# Reading a predicted antibody interface on a DUF3347 domain

The target is a DUF3347 domain-containing protein from Bacteroidota, and the binder is an antibody Fv. The Fv covers a mostly polar surface in which loops rich in serine and lysine meet the edges of helices. Methionine, leucine and tyrosine side chains offer greasy patches among the charges.

Target sequence: MKTLLTFIAATLISIAASAQQNVQGMLDAYLEVKDDLVKSDSRQTALHAKEFLEILGSEKSFAEKEAMLGSVRKIAQTNDIEKQRTAFAELSVMMWTLVKNAGKISYDVYYQYCPMKKAYWLSREASIKNPYYGSSMLTCGKVSDKKMK

Starting design, heavy then light chain: VH: DVQLQESGPSLVKPSQTLSLTCSVTGDSITRGSWSWIRKFPGNRLEYMGYVISDGRIYYNPSLKSRISITRDTSKNQYYLDLNSVTTEDTATYYCANNEGGYWGQGTLVTVSA VL: DIVLTQSPATLSVTPGNSVSLSCRASQSIDDMLHWYQQKSHESPRLLIKYADELESGIPSRFRGRGRGTRFRLSINSVETEDFGMYFCQQLMSQPKTFGGGTKLEIK

A model of the two together, with the target as the first chain:
């Protein structure tokens, strides 16, 4: 009787720890894509998006997974930076939902917003480096929310 | 693969409007951002302005109301108009993509009576 | 406007020697700095992106480094084709601005 309840509790703890670690890995991959878009580098963006697909594909099911795969696939399949940026805007909203609901993240995360693009992104820095415009409008945006380490 | 070429007059009289065309081949001007840059005698470079992919335009405040940048996406061309020129506007004018990897050959425009 | 100060204004070097060119920003620009070369009667040529990223097709003897307010362009073993003007450009704040240039000339 008592041994069966102990096994169920241990299983739930393992699932929770695994889910938290997976959010950190997905966030790290997301930020590589974001940094490429800040530099207007469509080829590196696609390459890092393909690596992000592998990370996402290895995850067990979670609510945003299918939508995130769709967005990251759109980024990975093209060298057209405008199409990449459009899909990245979709991805960013879902990434923030994951990060906000996660346990510990190993660094500060800032949720940033560009009024001209009407789109969000995540950054490790409070300072604005806009991934939708790069150097054309690098500082366009503001911090709209944050999650501290 | 991407090429830019400036065209327009090499001599403009003071108080007139300087008008230049940049013809782009190998990419669409609806992708990325496209700039006008000038180099004065004495090697000083000035970033004049640019058009971004959605058609919005940035102008250097130093040029204020004198500058206009427009584009024609059907011709894959973008344009510079600089009003009320003086001899101090004498420079070599370049078109370039905003990332700086592709430049036109430049066109010297002299402002002289 | 962010002012970029390049030094020295002129640098004389014998081919085969190595040189370092300085660019200093009036405020932090993080890594948002490009380096260009311009030879007589040519358009500017992008050498280094974002302080330290070598542009495709540029020889590996060119190297950029720096962050914040201090940046350097190094040329290891200068070749005769390297003589000309060198400009830094900041991409952090509008308007984008250029340095005054360093002329690299034969000694």

Every structure and every binding outcome here is computed; no affinity has been measured, so the rankings are predictions. Binder residues carry the prefix H: or L:, residues without a prefix belong to the target, and numbering runs sequentially along each chain.

In the starting model, the heavy chain reaches Ser136 through H:Ser33, H:Tyr50 and H:Asn98, Tyr133 through H:Ile52, Glu82 through H:Ser53 and Met116 through H:Arg56. The light chain pairs L:Asp30 and L:Asp31 with Lys129 and L:Glu53 with Lys39. L:Tyr50 also sits on Lys39, L:Met32 on Leu138, and L:Gln94 and L:Lys96 bond to the Ser135 region. Each variant below is built on the parent, the best design so far.

## 1. H:Gly32Ala

This substitution adds a single methyl group in CDR-H1, where H:Gly32 only grazes Glu82. The variant scores far below the parent, which is kept. The model offers no reliable placement for the alanine, and so slight a contact doesn't explain so large a loss. A lack of room for the methyl is possible, but unproven.

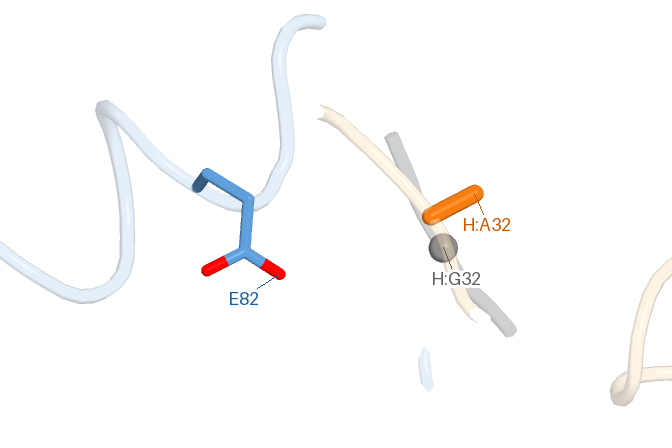
Close-up of H:Gly32Ala beside target Glu82, with the old side chain gray, the new one orange and the target blue. These views use one predicted model apiece and draw its polar contacts as dashes; the discussion ignores those that don't recur across predictions.

## 2. L:Met32Tyr

L:Met32, in CDR-L1, lies against Leu138. The substitution exchanges a flexible nonpolar chain for an aromatic ring. It is predicted to boost binding, and the variant becomes the parent. L:Tyr32 still covers Leu138 and now also rests on Lys129. The likely gain is the broad ring, which can contact both a greasy side chain and a lysine.

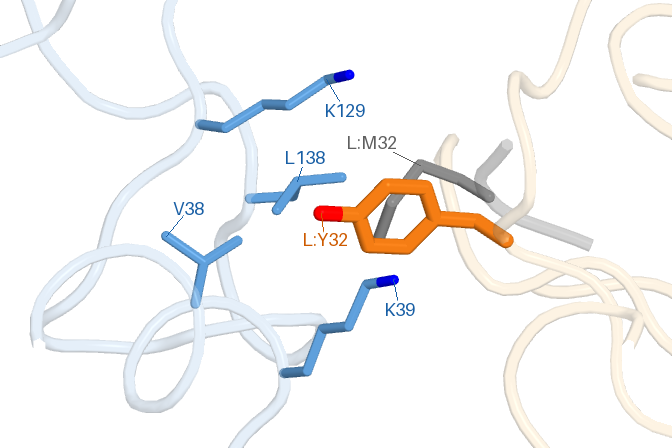
Close-up of L:Met32Tyr with target Val38, Lys39, Lys129 and Leu138.

## 3. L:Tyr50Met

In CDR-L2, L:Tyr50 packs against Lys39 and hydrogen-bonds to its backbone. Methionine keeps some bulk but gives up the ring and the hydroxyl. Predicted affinity is far lower, and the parent stays. The methionine's position can't be modelled with confidence. The loss is consistent with tyrosine's mix of packing and polarity being hard to replace here.

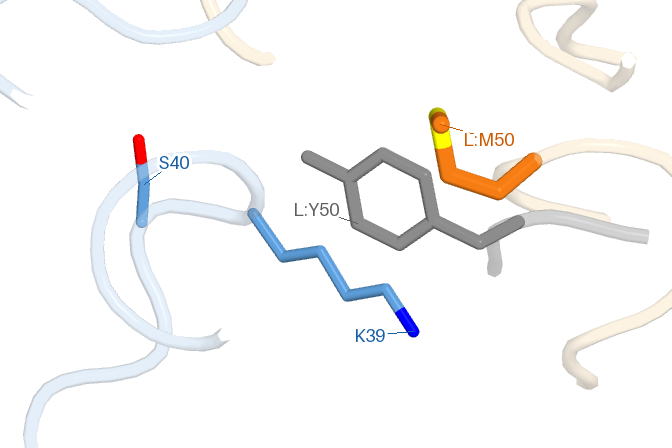
Close-up of L:Tyr50Met with target Lys39 and Ser40.

## 4. H:Ile52Ser, H:Ser53His and L:Tyr50Gln

Three substitutions arrive together. In CDR-H2, H:Ile52 packs on Tyr133 and Ser136, while its neighbor H:Ser53 hydrogen-bonds to Glu82. Across the interface, L:Tyr50 holds Lys39 as before. The combination is predicted to be severely damaging and isn't carried forward. None of the new side chains has a dependable pose. Serine is too small and polar to replace isoleucine's packing, which may contribute, but the three effects can't be separated.

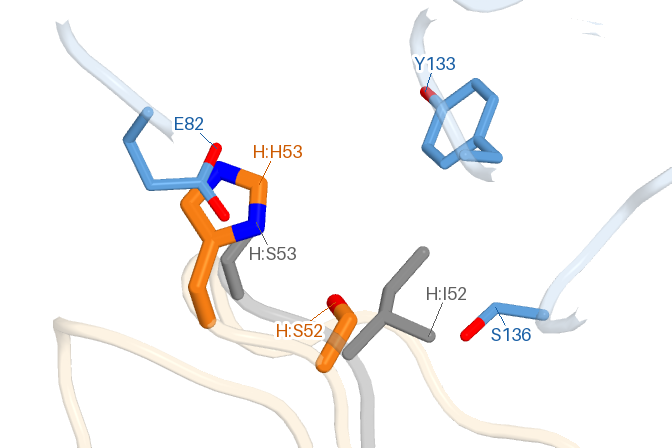
Close-up of H:Ser53His and H:Ile52Ser, laid onto the earlier design's pose, with target Glu82, Tyr133 and Ser136.

## 5. H:Arg31Asp, H:Tyr50Lys and L:Lys96Leu

H:Arg31, in CDR-H1, forms a salt bridge with Asp80. H:Tyr50 packs on Ser136 and bonds to its backbone, and L:Lys96, in CDR-L3, hydrogen-bonds to Ser135. This variant scores far below the parent, which remains in place. The new contacts can't be read with any certainty. Reversing the charge opposite Asp80 should be unfavorable, though the result belongs to all three substitutions.

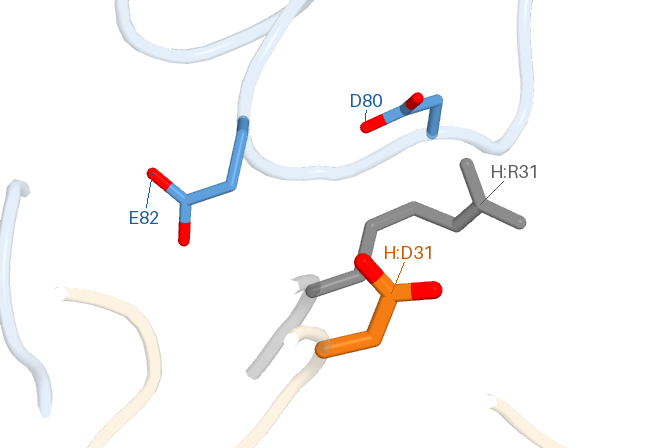
Close-up of H:Arg31Asp with target Asp80 and Glu82.

## 6. H:Arg31Tyr, L:Leu91His and L:Met92Tyr

Here the arginine facing Asp80 becomes a neutral aromatic. In CDR-L3, L:Leu91, which touches Ser135, becomes histidine, and L:Met92, which touches Leu138, becomes tyrosine. Binding is predicted to diminish greatly, so the parent doesn't change. The modelled positions of the new residues are too uncertain to interpret. Tyrosine can't supply arginine's positive charge, a plausible part of the loss, but no single substitution can be blamed.

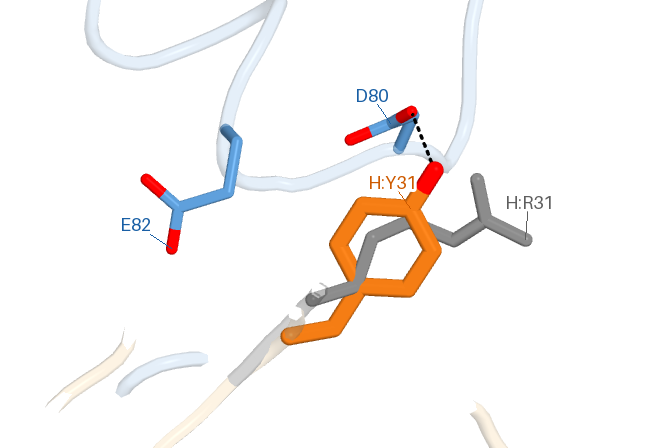
Close-up of H:Arg31Tyr with target Asp80 and Glu82.

## 7. L:Tyr50Asp

L:Tyr50 is again the contact on Lys39, and this time an acid replaces it. On charge alone, aspartate next to a lysine looks reasonable. Yet the substitution is predicted to be strongly damaging, and the parent is retained. No trustworthy pose shows where the aspartate goes. The likely reading is that charge doesn't make up for the lost aromatic surface.

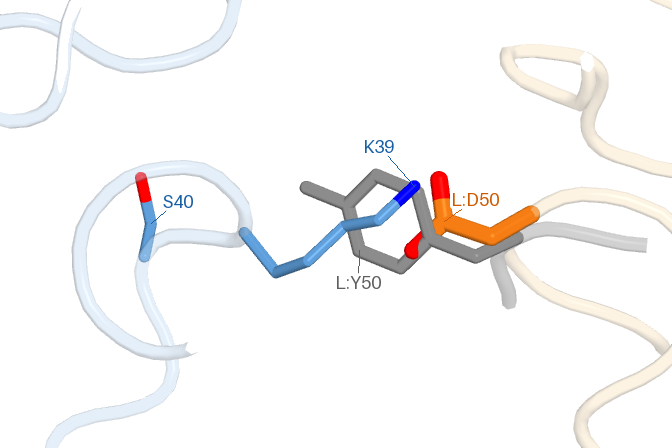
Close-up of L:Tyr50Asp with target Lys39 and Ser40.

## 8. L:Tyr32Ser

The ring at L:32, which spans Lys129 and Leu138, is cut back to a small polar side chain. Predicted affinity drops far below the parent's, and the substitution is dropped. The serine can't be placed confidently. It is probably too short to cover what the tyrosine covered.

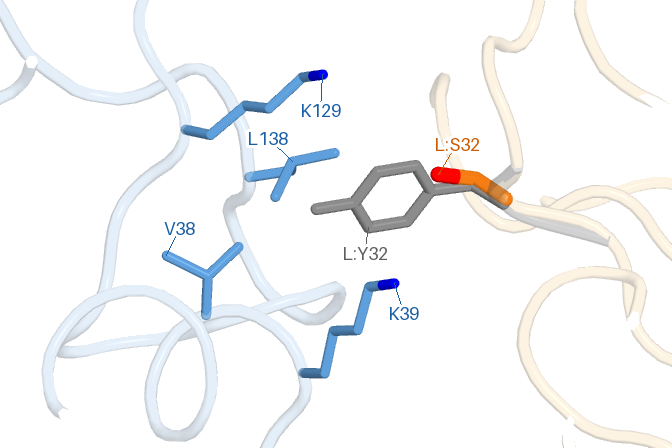
Close-up of L:Tyr32Ser, laid onto the earlier design's pose, with target Val38, Lys39, Lys129 and Leu138.

## 9. H:Arg56His, H:Asn98Leu and H:Glu99Gln

In the parent, H:Arg56 packs on Met116 and hydrogen-bonds to Tyr133. In CDR-H3, H:Asn98 hydrogen-bonds to Ser136 and H:Glu99 packs on Ser40. The combined variant scores far below the parent, which stays. This time the contacts can be read: H:His56 packs on Met116 and Met137, H:Gln99 bonds to Ser40, but H:Leu98 finds no lasting partner. The backbone bond from H:Gly32 to Glu82 also disappears. Leucine can't replace asparagine's hydrogen bond, which may matter, though the substitutions aren't tested apart.

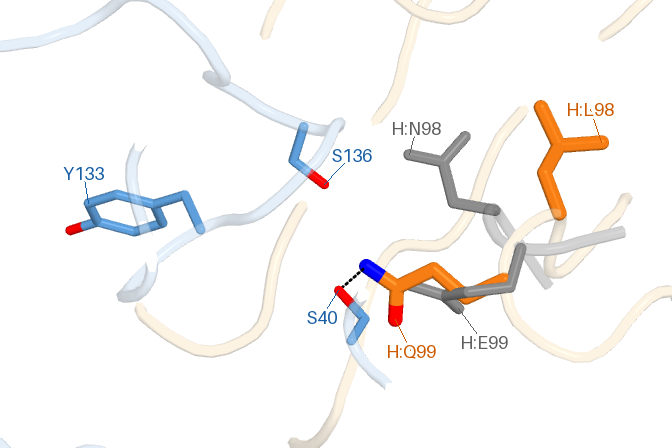
Close-up of H:Glu99Gln and H:Asn98Leu with target Ser40, Tyr133 and Ser136.

## 10. L:Tyr32Glu

Position L:32 now receives an acid in place of the tyrosine on Lys129 and Leu138. Glutamate could in principle pair with the lysine. The variant is nevertheless predicted to bind far less well, and the parent holds. The glutamate has no settled position in the model. A charged side chain is a poor match for Leu138, which may outweigh any attraction to Lys129.

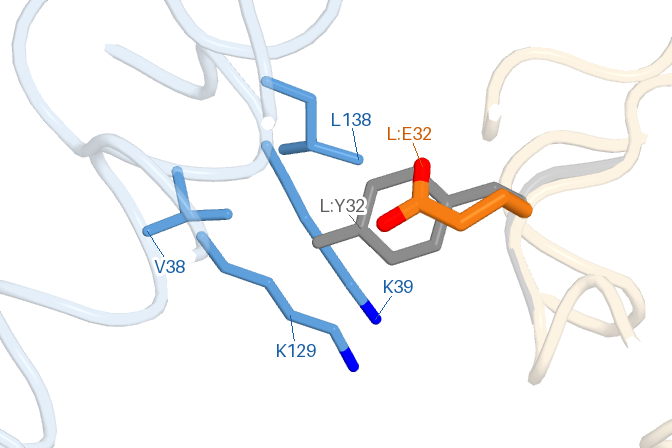
Close-up of L:Tyr32Glu, laid onto the earlier design's pose, with target Val38, Lys39, Lys129 and Leu138.

## 11. L:Leu91Gln

L:Leu91 packs on Ser135, and here it is substituted alone, by a polar side chain of similar size. The change is predicted to be tolerated: the variant scores about level with the parent, which is kept. L:Gln91 still packs on Ser135 and adds a hydrogen bond to it. Elsewhere H:Arg56 loses its bond to Tyr133, so the local gain may simply be offset.

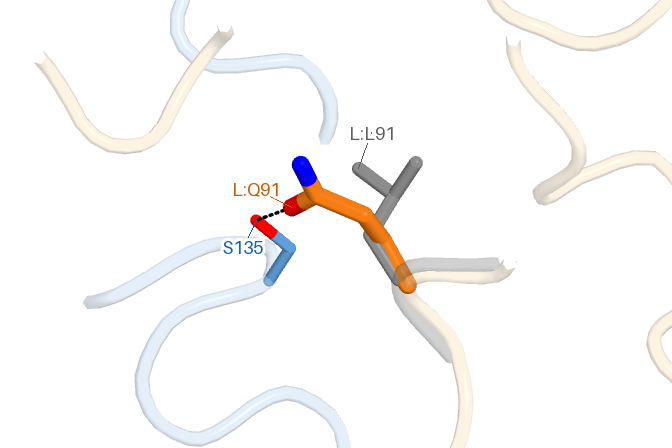
Close-up of L:Leu91Gln with target Ser135.

## 12. L:Asp31Met

L:Asp31, in CDR-L1, forms a salt bridge with Lys39 in the current parent. Methionine removes that charge and offers a long nonpolar chain. The substitution is predicted to be advantageous, and this variant becomes the parent. L:Met31 packs on Lys39, as L:Glu53 now does too, and L:Tyr32 reaches Val38. Packing along the lysine's hydrocarbon chain probably repays the lost charge pair.

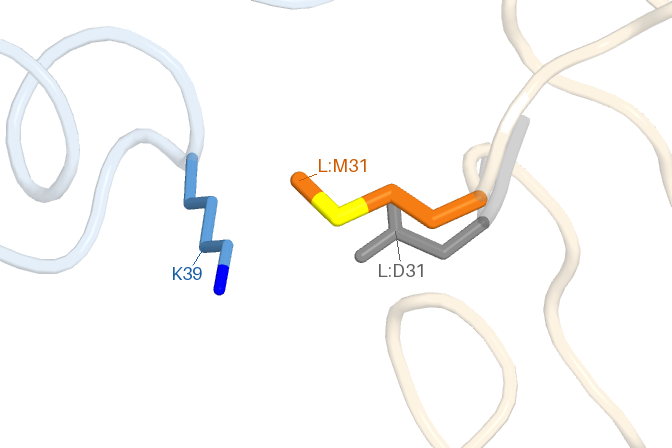
Close-up of L:Asp31Met with target Lys39.

## 13. H:Arg31Tyr, H:Ile52Phe and L:Leu91Tyr

H:Arg31 now touches Glu82 as well as pairing with Asp80, H:Ile52 packs on Tyr133 and Met137, and L:Leu91 packs on Ser135. All three become aromatic. The outcome is a large predicted loss, and the parent survives. The model can't settle the new rings. Loss of positive charge beside two acids is again a fair suspicion, but the added bulk elsewhere could be equally responsible.

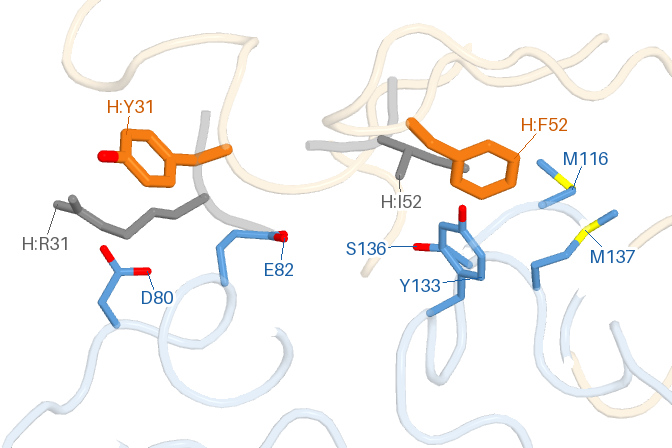
Close-up of H:Ile52Phe and H:Arg31Tyr with target Asp80, Glu82, Met116, Tyr133, Ser136 and Met137.

## 14. H:Ser53Asp, H:Asn98Asp and H:Glu99Asp

H:Ser53 hydrogen-bonds to Glu82, H:Asn98 to Ser136, and H:Glu99 packs on Ser40. Each becomes aspartate. Predicted affinity is far lower, and the parent remains. H:Asp53 gains a salt bridge with Lys117 but sits near Glu82, where like charges should repel. H:Asp98 keeps its bond to Ser136, while the shorter H:Asp99 loses steady contact with the target. How much each change costs is unresolved.

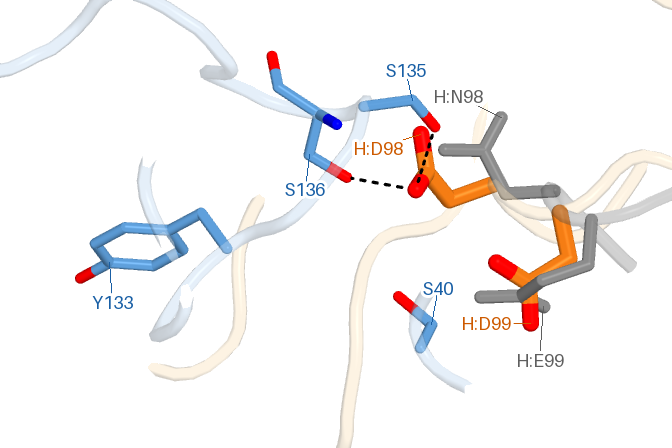
Close-up of H:Asn98Asp and H:Glu99Asp with target Ser40, Tyr133, Ser135 and Ser136.

## 15. H:Ile52Leu

H:Ile52 packs on Tyr133 and Met137. Leucine is equally greasy and the same size, differing only in where it branches. Even so, the variant scores far below the parent and is set aside. With no dependable pose for the leucine, the contacts don't explain the result; a sensitivity to side-chain shape is only a guess.

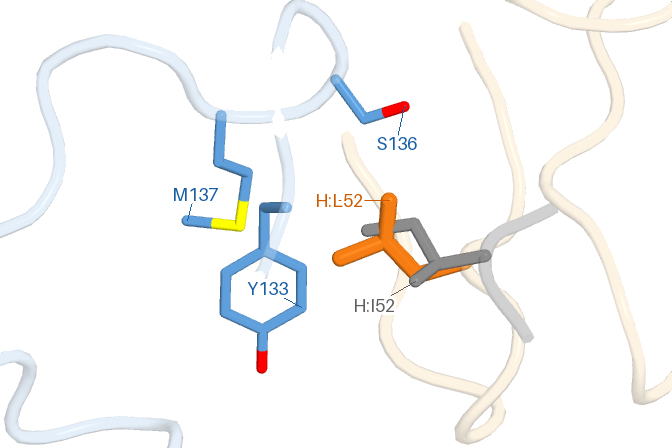
Close-up of H:Ile52Leu with target Tyr133, Ser136 and Met137.

## 16. H:Tyr50Asn, H:Ile52Leu and H:Arg56His

The same leucine returns with two companions in CDR-H2. H:Tyr50 packs on Ser136 and bonds to its backbone; H:Arg56 packs on Met116, bonds to its backbone and also bonds to Tyr133. Together the substitutions are predicted to improve binding, and the variant becomes the parent. H:Leu52 packs on Tyr133, Ser136 and Met137, H:His56 keeps to Met116, and H:Asn50 hardly meets the target. H:Asp54 now bonds to Tyr133. Smaller neighbors may let the leucine settle, but the trio can't be untangled.

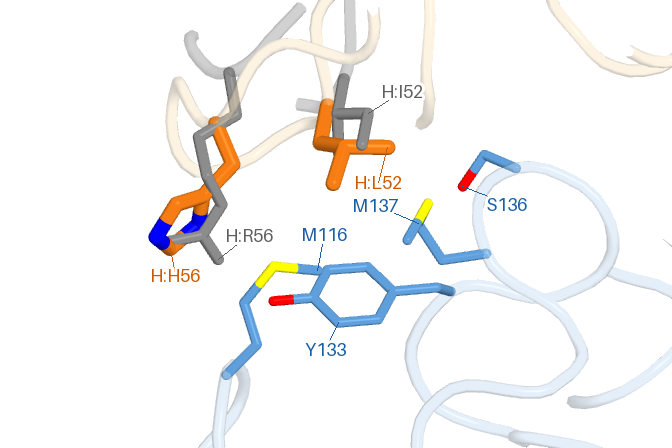
Close-up of H:Ile52Leu and H:Arg56His with target Met116, Tyr133, Ser136 and Met137.

## The final design

The last variant is the best of the run, with predicted binding far above that of the starting design. It carries L:Met32Tyr, L:Asp31Met, H:Tyr50Asn, H:Ile52Leu and H:Arg56His.

Final design, heavy then light chain: VH: DVQLQESGPSLVKPSQTLSLTCSVTGDSITRGSWSWIRKFPGNRLEYMGNVLSDGHIYYNPSLKSRISITRDTSKNQYYLDLNSVTTEDTATYYCANNEGGYWGQGTLVTVSA VL: DIVLTQSPATLSVTPGNSVSLSCRASQSIDMYLHWYQQKSHESPRLLIKYADELESGIPSRFRGRGRGTRFRLSINSVETEDFGMYFCQQLMSQPKTFGGGTKLEIK

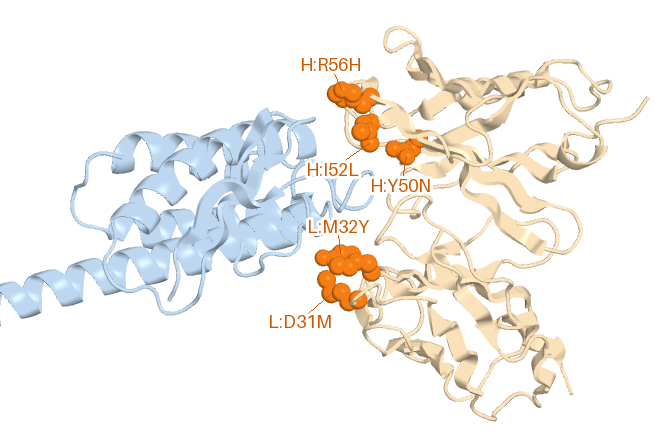
The whole final complex, with the target pale blue, the binder pale orange and the side chains that differ from the start shown as orange spheres.

## What this target wants from a binder

The predictions favor aromatic side chains at two light-chain positions. At L:32, tyrosine spans Val38, Lys129 and Leu138; methionine is second best, while serine and glutamate are damaging. At L:50, tyrosine on Lys39 is best kept, since methionine and aspartate each fail alone.

The lysines welcome more than opposite charge. L:Asp30 and L:Glu53 pair with Lys129 and Lys39 in the final model, but at L:31 a long nonpolar methionine is preferred to aspartate.

On the heavy chain, the predictions favor glycine at H:32 and, less certainly, a positive arginine at H:31 facing Asp80 and Glu82, because every replacement there came with other changes. Small, polar H:Ser53 suits Glu82, and adding an acid there looks risky. H:Asn98 and H:Glu99 serve the serines at 135, 136 and 40, though their replacements were tested only in groups.

CDR-H2 is best treated as a unit. Leucine at H:52 is damaging alone yet favorable alongside H:Asn50 and H:His56, so a greasy side chain facing Tyr133 and Met137 has to fit its neighbors. L:91 is more forgiving, accepting leucine or glutamine against Ser135.